# A minibinder against the PadR N-terminal domain

Target, a bacterial transcription regulator PadR N-terminal domain-containing protein: MRDSISSGALTETTLLVLLSLYKELHGYGVKLFIEEKTNGRVVLGMGTLYGAIKNLVEKGWIVESSRVDGKVNYIITESGKEQVKKEEDRLCELQLLIKNIRGEEHEEN

Starting minibinder, 77 residues: GLEAFYKKLKAYVAEHPEVNAFLVAMFYVAYEDQGSKEAIFAEVLAEVEELAEETDDEELAEKFTSQFEAMKAELEQ

Predicted complex (target, then binder):
């Protein structure tokens, strides 16, 4: 069996959009949420945001949850939450690796 | 005033379910941000133009522009 590093990794944009949709938001609301939560570090252009939303709907990771007066709200699906969990685990493993290598450096015994 | 604009916007979207939800959202946000119809159209146009520059889907960009112009024409009245 060959160990293949499949790209399971999410881009930062994808992760942030998924995180923003643990509660219902319309697309522009996602942009505002991300800007606020990242203290202005991440400001998505509308085209980038539209593409991300469309892609996530196509993957089934978010879904239209309601439509009021032509405004479409989205919310994360169980499949989307599974992807967030996988990404969290991947980041946790990387953080542990970093700590172990840096700890070995400090513990040069 | 802008109360009449808001009512026309809601009526238009109800009659035109084919309008992209992102464009609709741009109009609602601009309505909340701006104090005149002219400023609302200017803000939405800027967002539509940004989308057209960022996307590689020329058909999508043309559709957004076309839908914006149709909505503007109706909402200006």
């Amino acid at each position: 069996m060959r160990d293949s590093i499949s790209s399971g990794a999410l881009t930062e944009t994808t992760l942030l959009v998924l995180l923003s949709l643990y509660k219902e938001l319309h697309g522009y609301g996602v942009k505002l949420f991300i800007e606020e939560k990242t203290n202005g570090r991440v400001v998505l252009g509308m085209g980038t945001l539209y593409g991300a939303i469309k892609n996530l709907v196509e993957k089934g990771w978010i879904v239209e949850s309601s439509r009021v007066d032509g405004k479409v709200n989205y919310i994360i699906t169980e499949s989307g939450k599974e992807q967030v969990k996988k990404e969290e685990d991947r980041l946790c493993e990387l953080q542990l690796l970093i700590k172990n290598i840096r700890g070995e450096e400090h513990e040069e015994n | 005033g802008l109360e009449a604009f808001y009512k026309k916007l809601k009526a238009y979207v109800a009659e035109h379910p084919e309008v992209n939800a992102f464009l609709v959202a741009m109009f609602y946000v601009a309505y909340e941000d701006q104090g005149s119809k002219e400023a609302i159209f200017a803000e939405v146009l800027a967002e539509v133009e940004e989308l057209a520059e960022e996307t590689d889907d020329e058909e999508l960009a043309e559709k957004f522009t076309s839908q914006f112009e149709a909505m503007k024409a109706e909402l200006e009245q």

The site includes target G27, Y28 and L32 on one helical stretch, and M46 to Y50 and I53 on another, with H26 and G45 in adjoining loops. Beside them, a target loop carrying D69 and G70 leads into a strand with K71 and V72. All structures and binding effects here are computed estimates that experiments would have to confirm.

Every mutation is in the binder. Each mutant is made from the baseline, the best design so far, and its mutations carry forward only if it outranks that baseline.

## Helix 2 and its neighbours

Problem: Binder F22, in helix 2, rests against target G27, M46, L49, Y50 and I53. How would you describe the impact of F22M on binding?

Solution: Negative, according to the prediction, and no reliable bound arrangement emerges. Methionine is still hydrophobic, but in this sequence its flexible chain may fill the pocket less well than the ring.

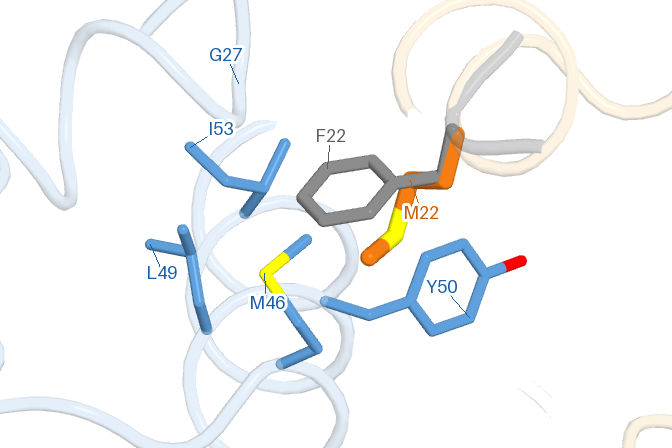
F22M laid onto the earlier design's pose, with the old side chain gray, the new one orange, and target G27, M46, L49, Y50 and I53 blue. Throughout, dashed lines are the polar contacts of just the one model drawn; the discussion ignores those that don't recur across predictions.

Problem: In binder helix 3, E50 grazes target G45 and M46, while L51 lies against target G47. Is E50R with L51V a gain-of-affinity pair?

Solution: No, predicted affinity falls, and the binder's placement becomes uncertain. The reversed charge or the shorter, less helix-friendly valine could be responsible.

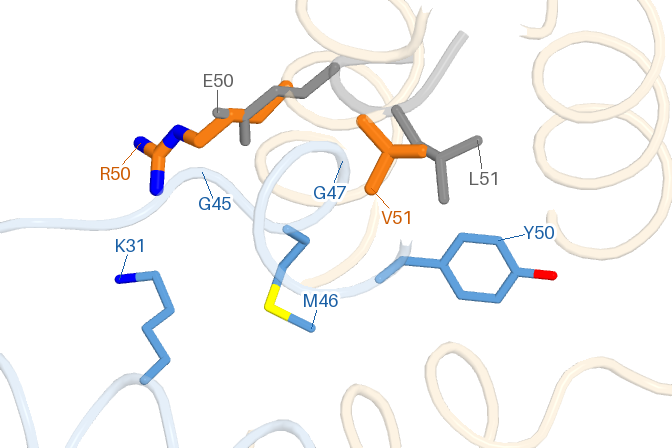
E50R and L51V beside target K31, G45, M46, G47 and Y50.

Problem: Binder F64, in helix 4, has no consistent contact with the target. Does F64L raise binding?

Solution: It doesn't; computed binding is flat. Leucine makes no lasting contact either, which may explain the tolerance. Binder K10 loses its packing against target D69, and binder V13 against target G70, at no evident cost.

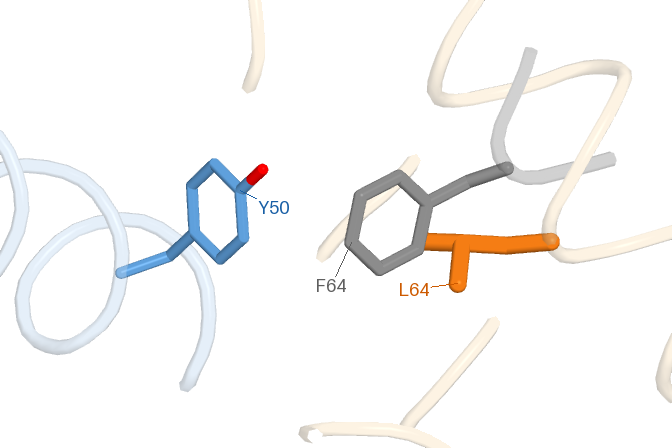
F64L shown with target Y50.

Problem: Binder F22 fills the pocket around target M46 and L49, and binder E50 skims target G45 and M46. How should the F22N and E50D mutant rank against the baseline?

Solution: Below it in predicted binding, with no well-defined complex. A small polar amide probably suits the hydrophobic pocket poorly, though E50D may contribute.

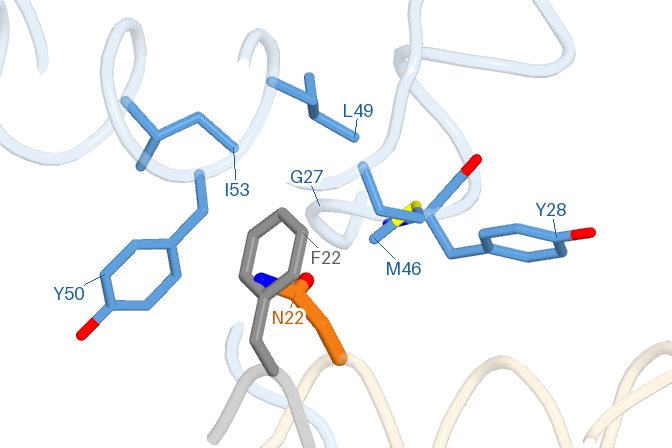
F22N among target G27, Y28, M46, L49, Y50 and I53.

Problem: Near the pocket-filling F22, binder V24 touches target G70. Is the binder worse than the baseline after F22Q and V24A?

Solution: Yes, it is expected to bind worse, and its position is unresolved. Glutamine brings polarity to the pocket while alanine trims the side chain facing the loop; either could hurt.

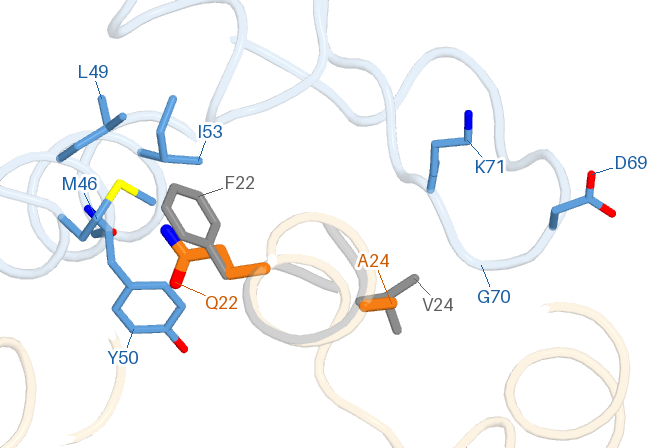
F22Q and V24A laid onto the earlier design's pose, with target M46, L49, Y50, I53 and D69 to K71.

## Along the target's loops

Problem: Binder E54, in helix 3, touches target G45 and hydrogen-bonds to the backbone of target G47 and T48. What is the impact of E54A on binding?

Solution: Negligible, by the computed estimate. Alanine gives up those contacts, and binder K10 and V13 lose packing against target D69 and G70, respectively. Binder E50 settles against target G45 and may compensate; hydrogen bonds that compete with water can also be worth little.

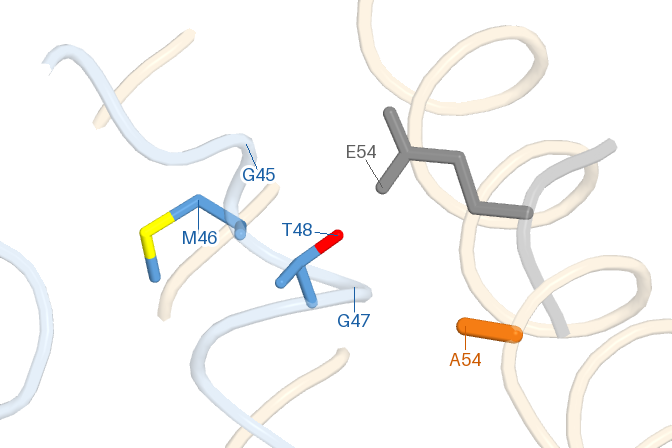
E54A beside target G45, M46, G47 and T48.

Problem: Binder A21, in helix 2, sits against target V72. Is A21S a gain-of-affinity mutation?

Solution: Yes, predicted affinity improves, and A21S joins the baseline. Serine touches both target K71 and V72, and binder A25 also reaches K71, while binder V13 leaves target G70. A small polar side chain may fit this strand edge more closely.

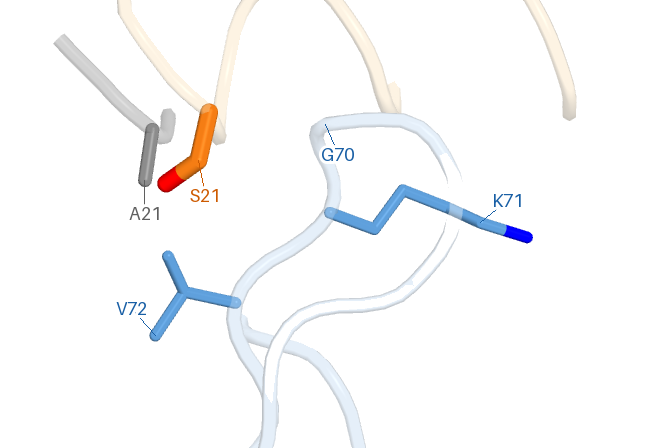
A21S beside target G70, K71 and V72.

Problem: Binder V13, in helix 1, brushes target D69 and G70, while binder A25, in helix 2, meets target H26 and K71. Do V13R and A25T together raise binding?

Solution: They don't; they lower modelled binding and leave no dependable pose. Branched threonine may crowd a space suited to alanine, but the bulky arginine cannot be excluded as the cause.

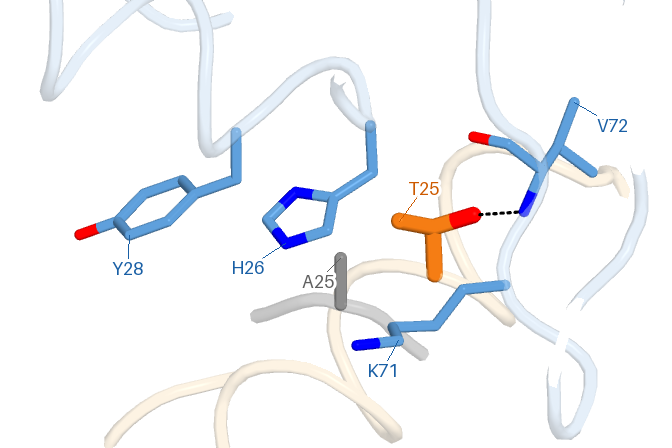
A25T with target H26, Y28, K71 and V72.

## The surface around target Y28 and M46

Problem: Binder F22 still contacts target G27, M46, L49, Y50 and I53. Where does F22V rank against the baseline?

Solution: Far below it in predicted binding, with no convincing docked position. Valine is probably too short to span the pocket, and its branch next to the backbone is unfavorable in a helix.

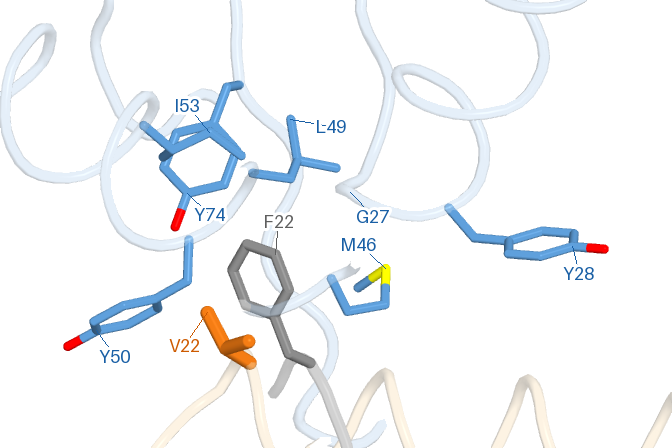
F22V among target G27, Y28, M46, L49, Y50, I53 and Y74.

Problem: In this baseline, binder L51 leans from helix 3 onto target M46. Is the binder worse after L51K?

Solution: Yes, it is predicted to bind far worse, and the complex is poorly defined. Lysine probably puts a charge where nonpolar surfaces need to meet.

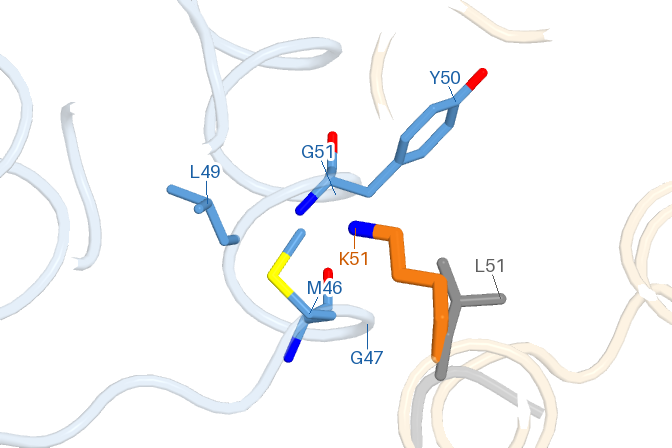
L51K laid onto the earlier design's pose, with target M46, G47, L49, Y50 and G51.

Problem: Binder V24 touches target G70. Binder E47, in helix 3, lies against target Y28 and M46 and hydrogen-bonds to that tyrosine. How would you describe the impact of V24K with E47W?

Solution: Negative, the prediction suggests, with no trustworthy contacts to inspect. Tryptophan may be too bulky to replace the hydrogen-bonding glutamate, or lysine may sit poorly against the target loop.

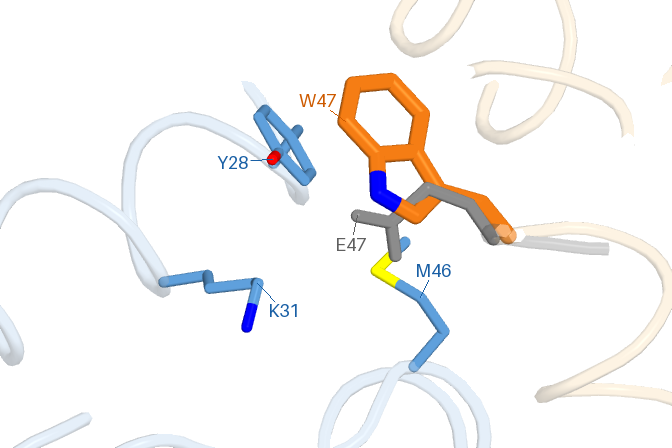
E47W beside target Y28, K31 and M46.

Problem: E47K reverses the charge of the binder glutamate that contacts target Y28 and M46. Is it a gain-of-affinity mutation?

Solution: No, computed affinity is about unchanged. Lysine keeps both contacts and the hydrogen bond to target Y28. Binder E50 gains target M46, while binder M26 and V29 lose target Y28 and L32, respectively. A tyrosine hydroxyl can donate or accept hydrogen bonds, which may be why either charge works.

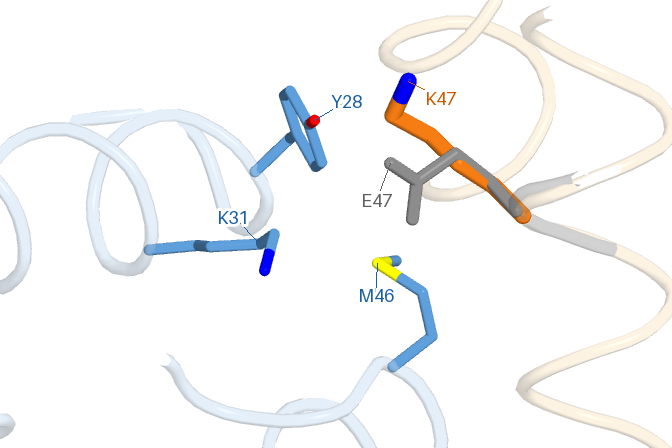
E47K beside target Y28, K31 and M46.

Problem: Binder F22 occupies the pocket running from target G27 to I53, and binder E47 touches target Y28 and M46. Do F22M and E47D together raise binding?

Solution: They do, by a large predicted margin, and both join A21S in the baseline. M22 contacts target G27, Y28, M46, L49 and Y50, trading I53 for Y28. D47 keeps the glutamate's contacts, including its hydrogen bond. Binder E50 now rests on target M46 and hydrogen-bonds to its backbone, and binder L51 reaches target Y50, although binder V29 leaves target L32.

A flexible methionine and a shorter acid may let helices 2 and 3 seat more closely together. F22M alone ranks worse in the starting sequence, and E47D is untested alone, so the gain belongs to the pair in a binder that carries S21.

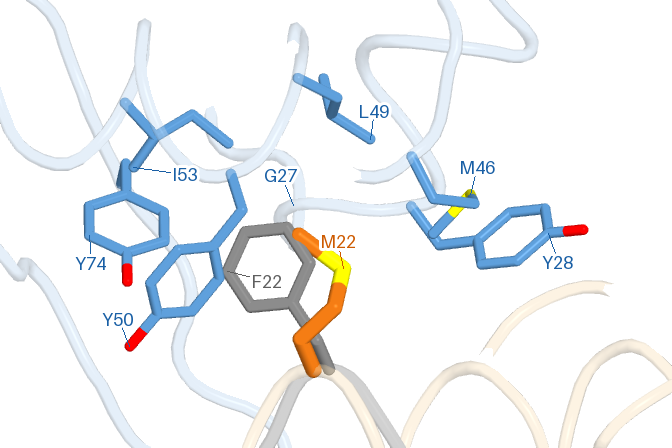
F22M among target G27, Y28, M46, L49, Y50, I53 and Y74.

Problem: Binder M22 now nestles among target G27, Y28, M46, L49 and Y50. How should M22I rank against the baseline?

Solution: Far below it in modelled binding, without a settled pose. Isoleucine resembles methionine in size and is also hydrophobic, so shape is the likely difficulty: like valine, it branches next to the backbone.

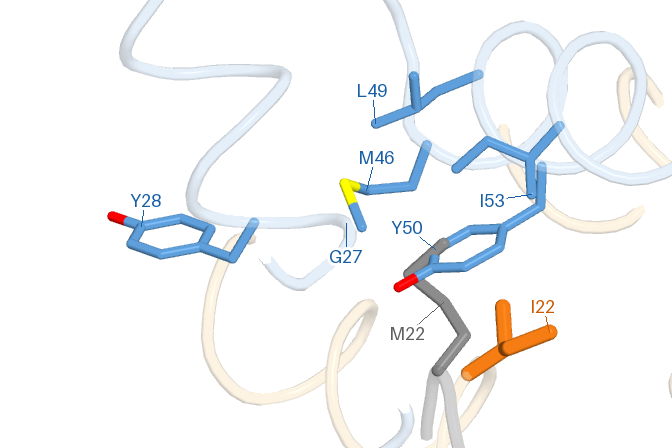
M22I among target G27, Y28, M46, L49, Y50 and I53.

## Around target Y50

Problem: Binder N20, in the loop before helix 2, hydrogen-bonds to target Y50, and binder L60, in helix 4, lies against the same residue. Is the binder worse after N20L and L60R?

Solution: Yes, it is expected to bind far worse, and it cannot be placed reliably. Leucine's side chain cannot make the hydrogen bond, and arginine adds charge to a nonpolar contact. Either or both could explain the drop.

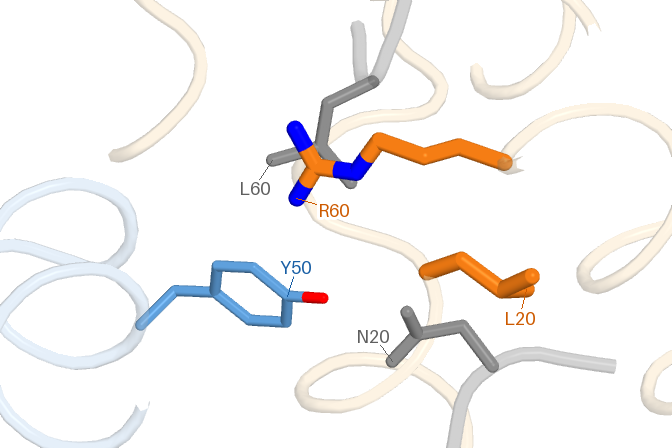
N20L and L60R laid onto the earlier design's pose, with target Y50.

Problem: Binder A25 touches target K71, and binder L51 covers target M46, G47 and Y50. What is the impact of A25G with L51F?

Solution: Strongly negative, as predicted for the pair. G25 only grazes target Y50, while F51 meets target G47, Y50, G51 and K54. Binder M22 and D57 pick up target K54, and binder M26 picks up target Y50. Binder N20 loses its hydrogen bond to target Y50, and binder S21 and M22 lose target K71 and G27, respectively. The binder appears to shift, perhaps because the ring is too large or glycine loosens helix 2.

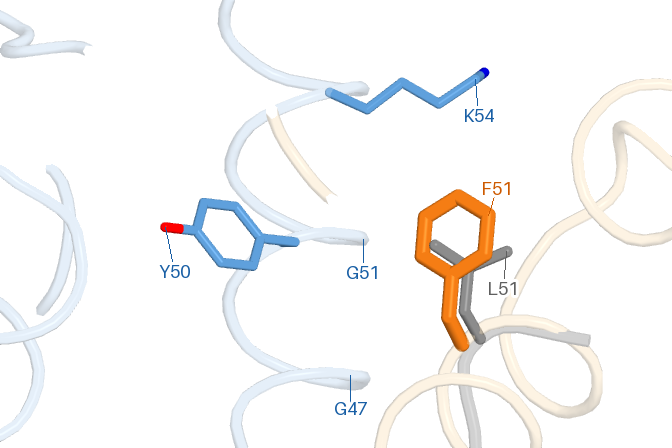
L51F with the old binder laid onto the new pose, beside target G47, Y50, G51 and K54.

Problem: Binder N20 hydrogen-bonds to target Y50, while binder E43, in helix 3, scarcely reaches target Y28. Is N20D with E43K a gain-of-affinity pair?

Solution: Yes, computed affinity improves, and both enter the baseline. D20 keeps the hydrogen bond and also presses against target Y50, while K43 forms a hydrogen bond to target Y28. Better engagement of the two tyrosines plausibly explains the gain, though neither mutation is tested alone.

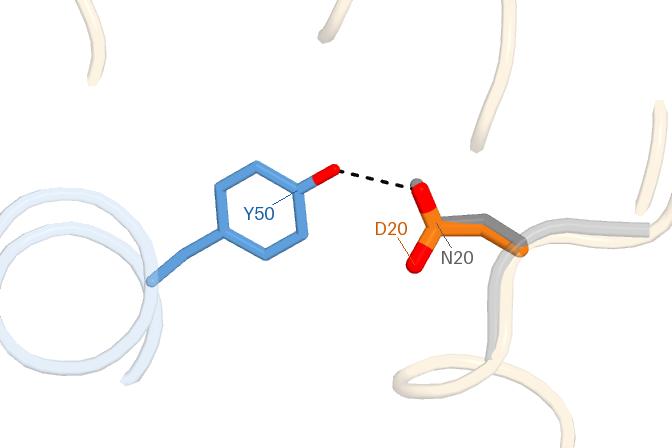
N20D beside target Y50.

Problem: Binder L60 and F64, both in helix 4, now rest against target Y50. Do L60E and F64W raise binding?

Solution: They don't; predicted binding drops. E60 hydrogen-bonds to target Y50 and W64 stays against it, but binder M26, L51 and E54 lose their packing with target M46, G47 and G45, respectively. The added charge or the larger ring may nudge the other helices out of place.

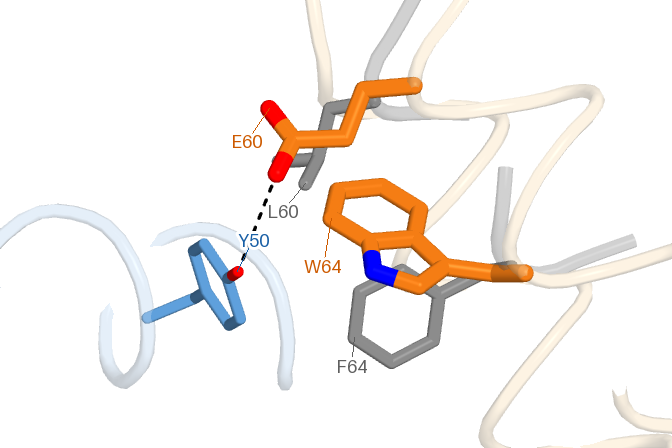
L60E and F64W beside target Y50.

## The whole interface

The best design carries N20D, A21S, F22M, E43K and E47D. It is predicted to bind far better than the start, and its interface is modelled with confidence.

Its sequence: GLEAFYKKLKAYVAEHPEVDSMLVAMFYVAYEDQGSKEAIFAKVLADVEELAEETDDEELAEKFTSQFEAMKAELEQ

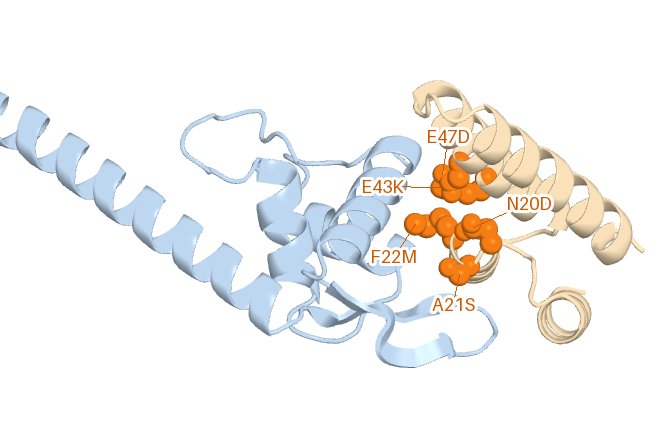
The final complex, with the target pale blue, the binder pale orange, and the side chains that differ from the start as orange spheres.

The predictions favor a hydrophobic centre, with binder position 22 in the pocket around target M46, L49 and Y50, and binder L51 alongside. Phenylalanine serves at 22, and methionine ranks highest in a binder that also has S21 and D47. Nearby, they favor small side chains, binder S21 and A25, against the target strand at K71 and V72, with binder V24 on target G70.

Around this centre, the preferred design offers hydrogen-bond partners to both target tyrosines: binder K43 and D47 for Y28, and binder D20 for Y50, which also has binder L60 and F64 against it. In the backgrounds tested, E47K, E54A and F64L make little predicted difference.

The clearest things to avoid, by these predictions, are valine or isoleucine at binder position 22 and lysine at 51. Polar amides at 22, changes in size at 25 or 51, tryptophan at 47 and charge at 60 also look unfavorable, although that evidence comes only from paired mutations.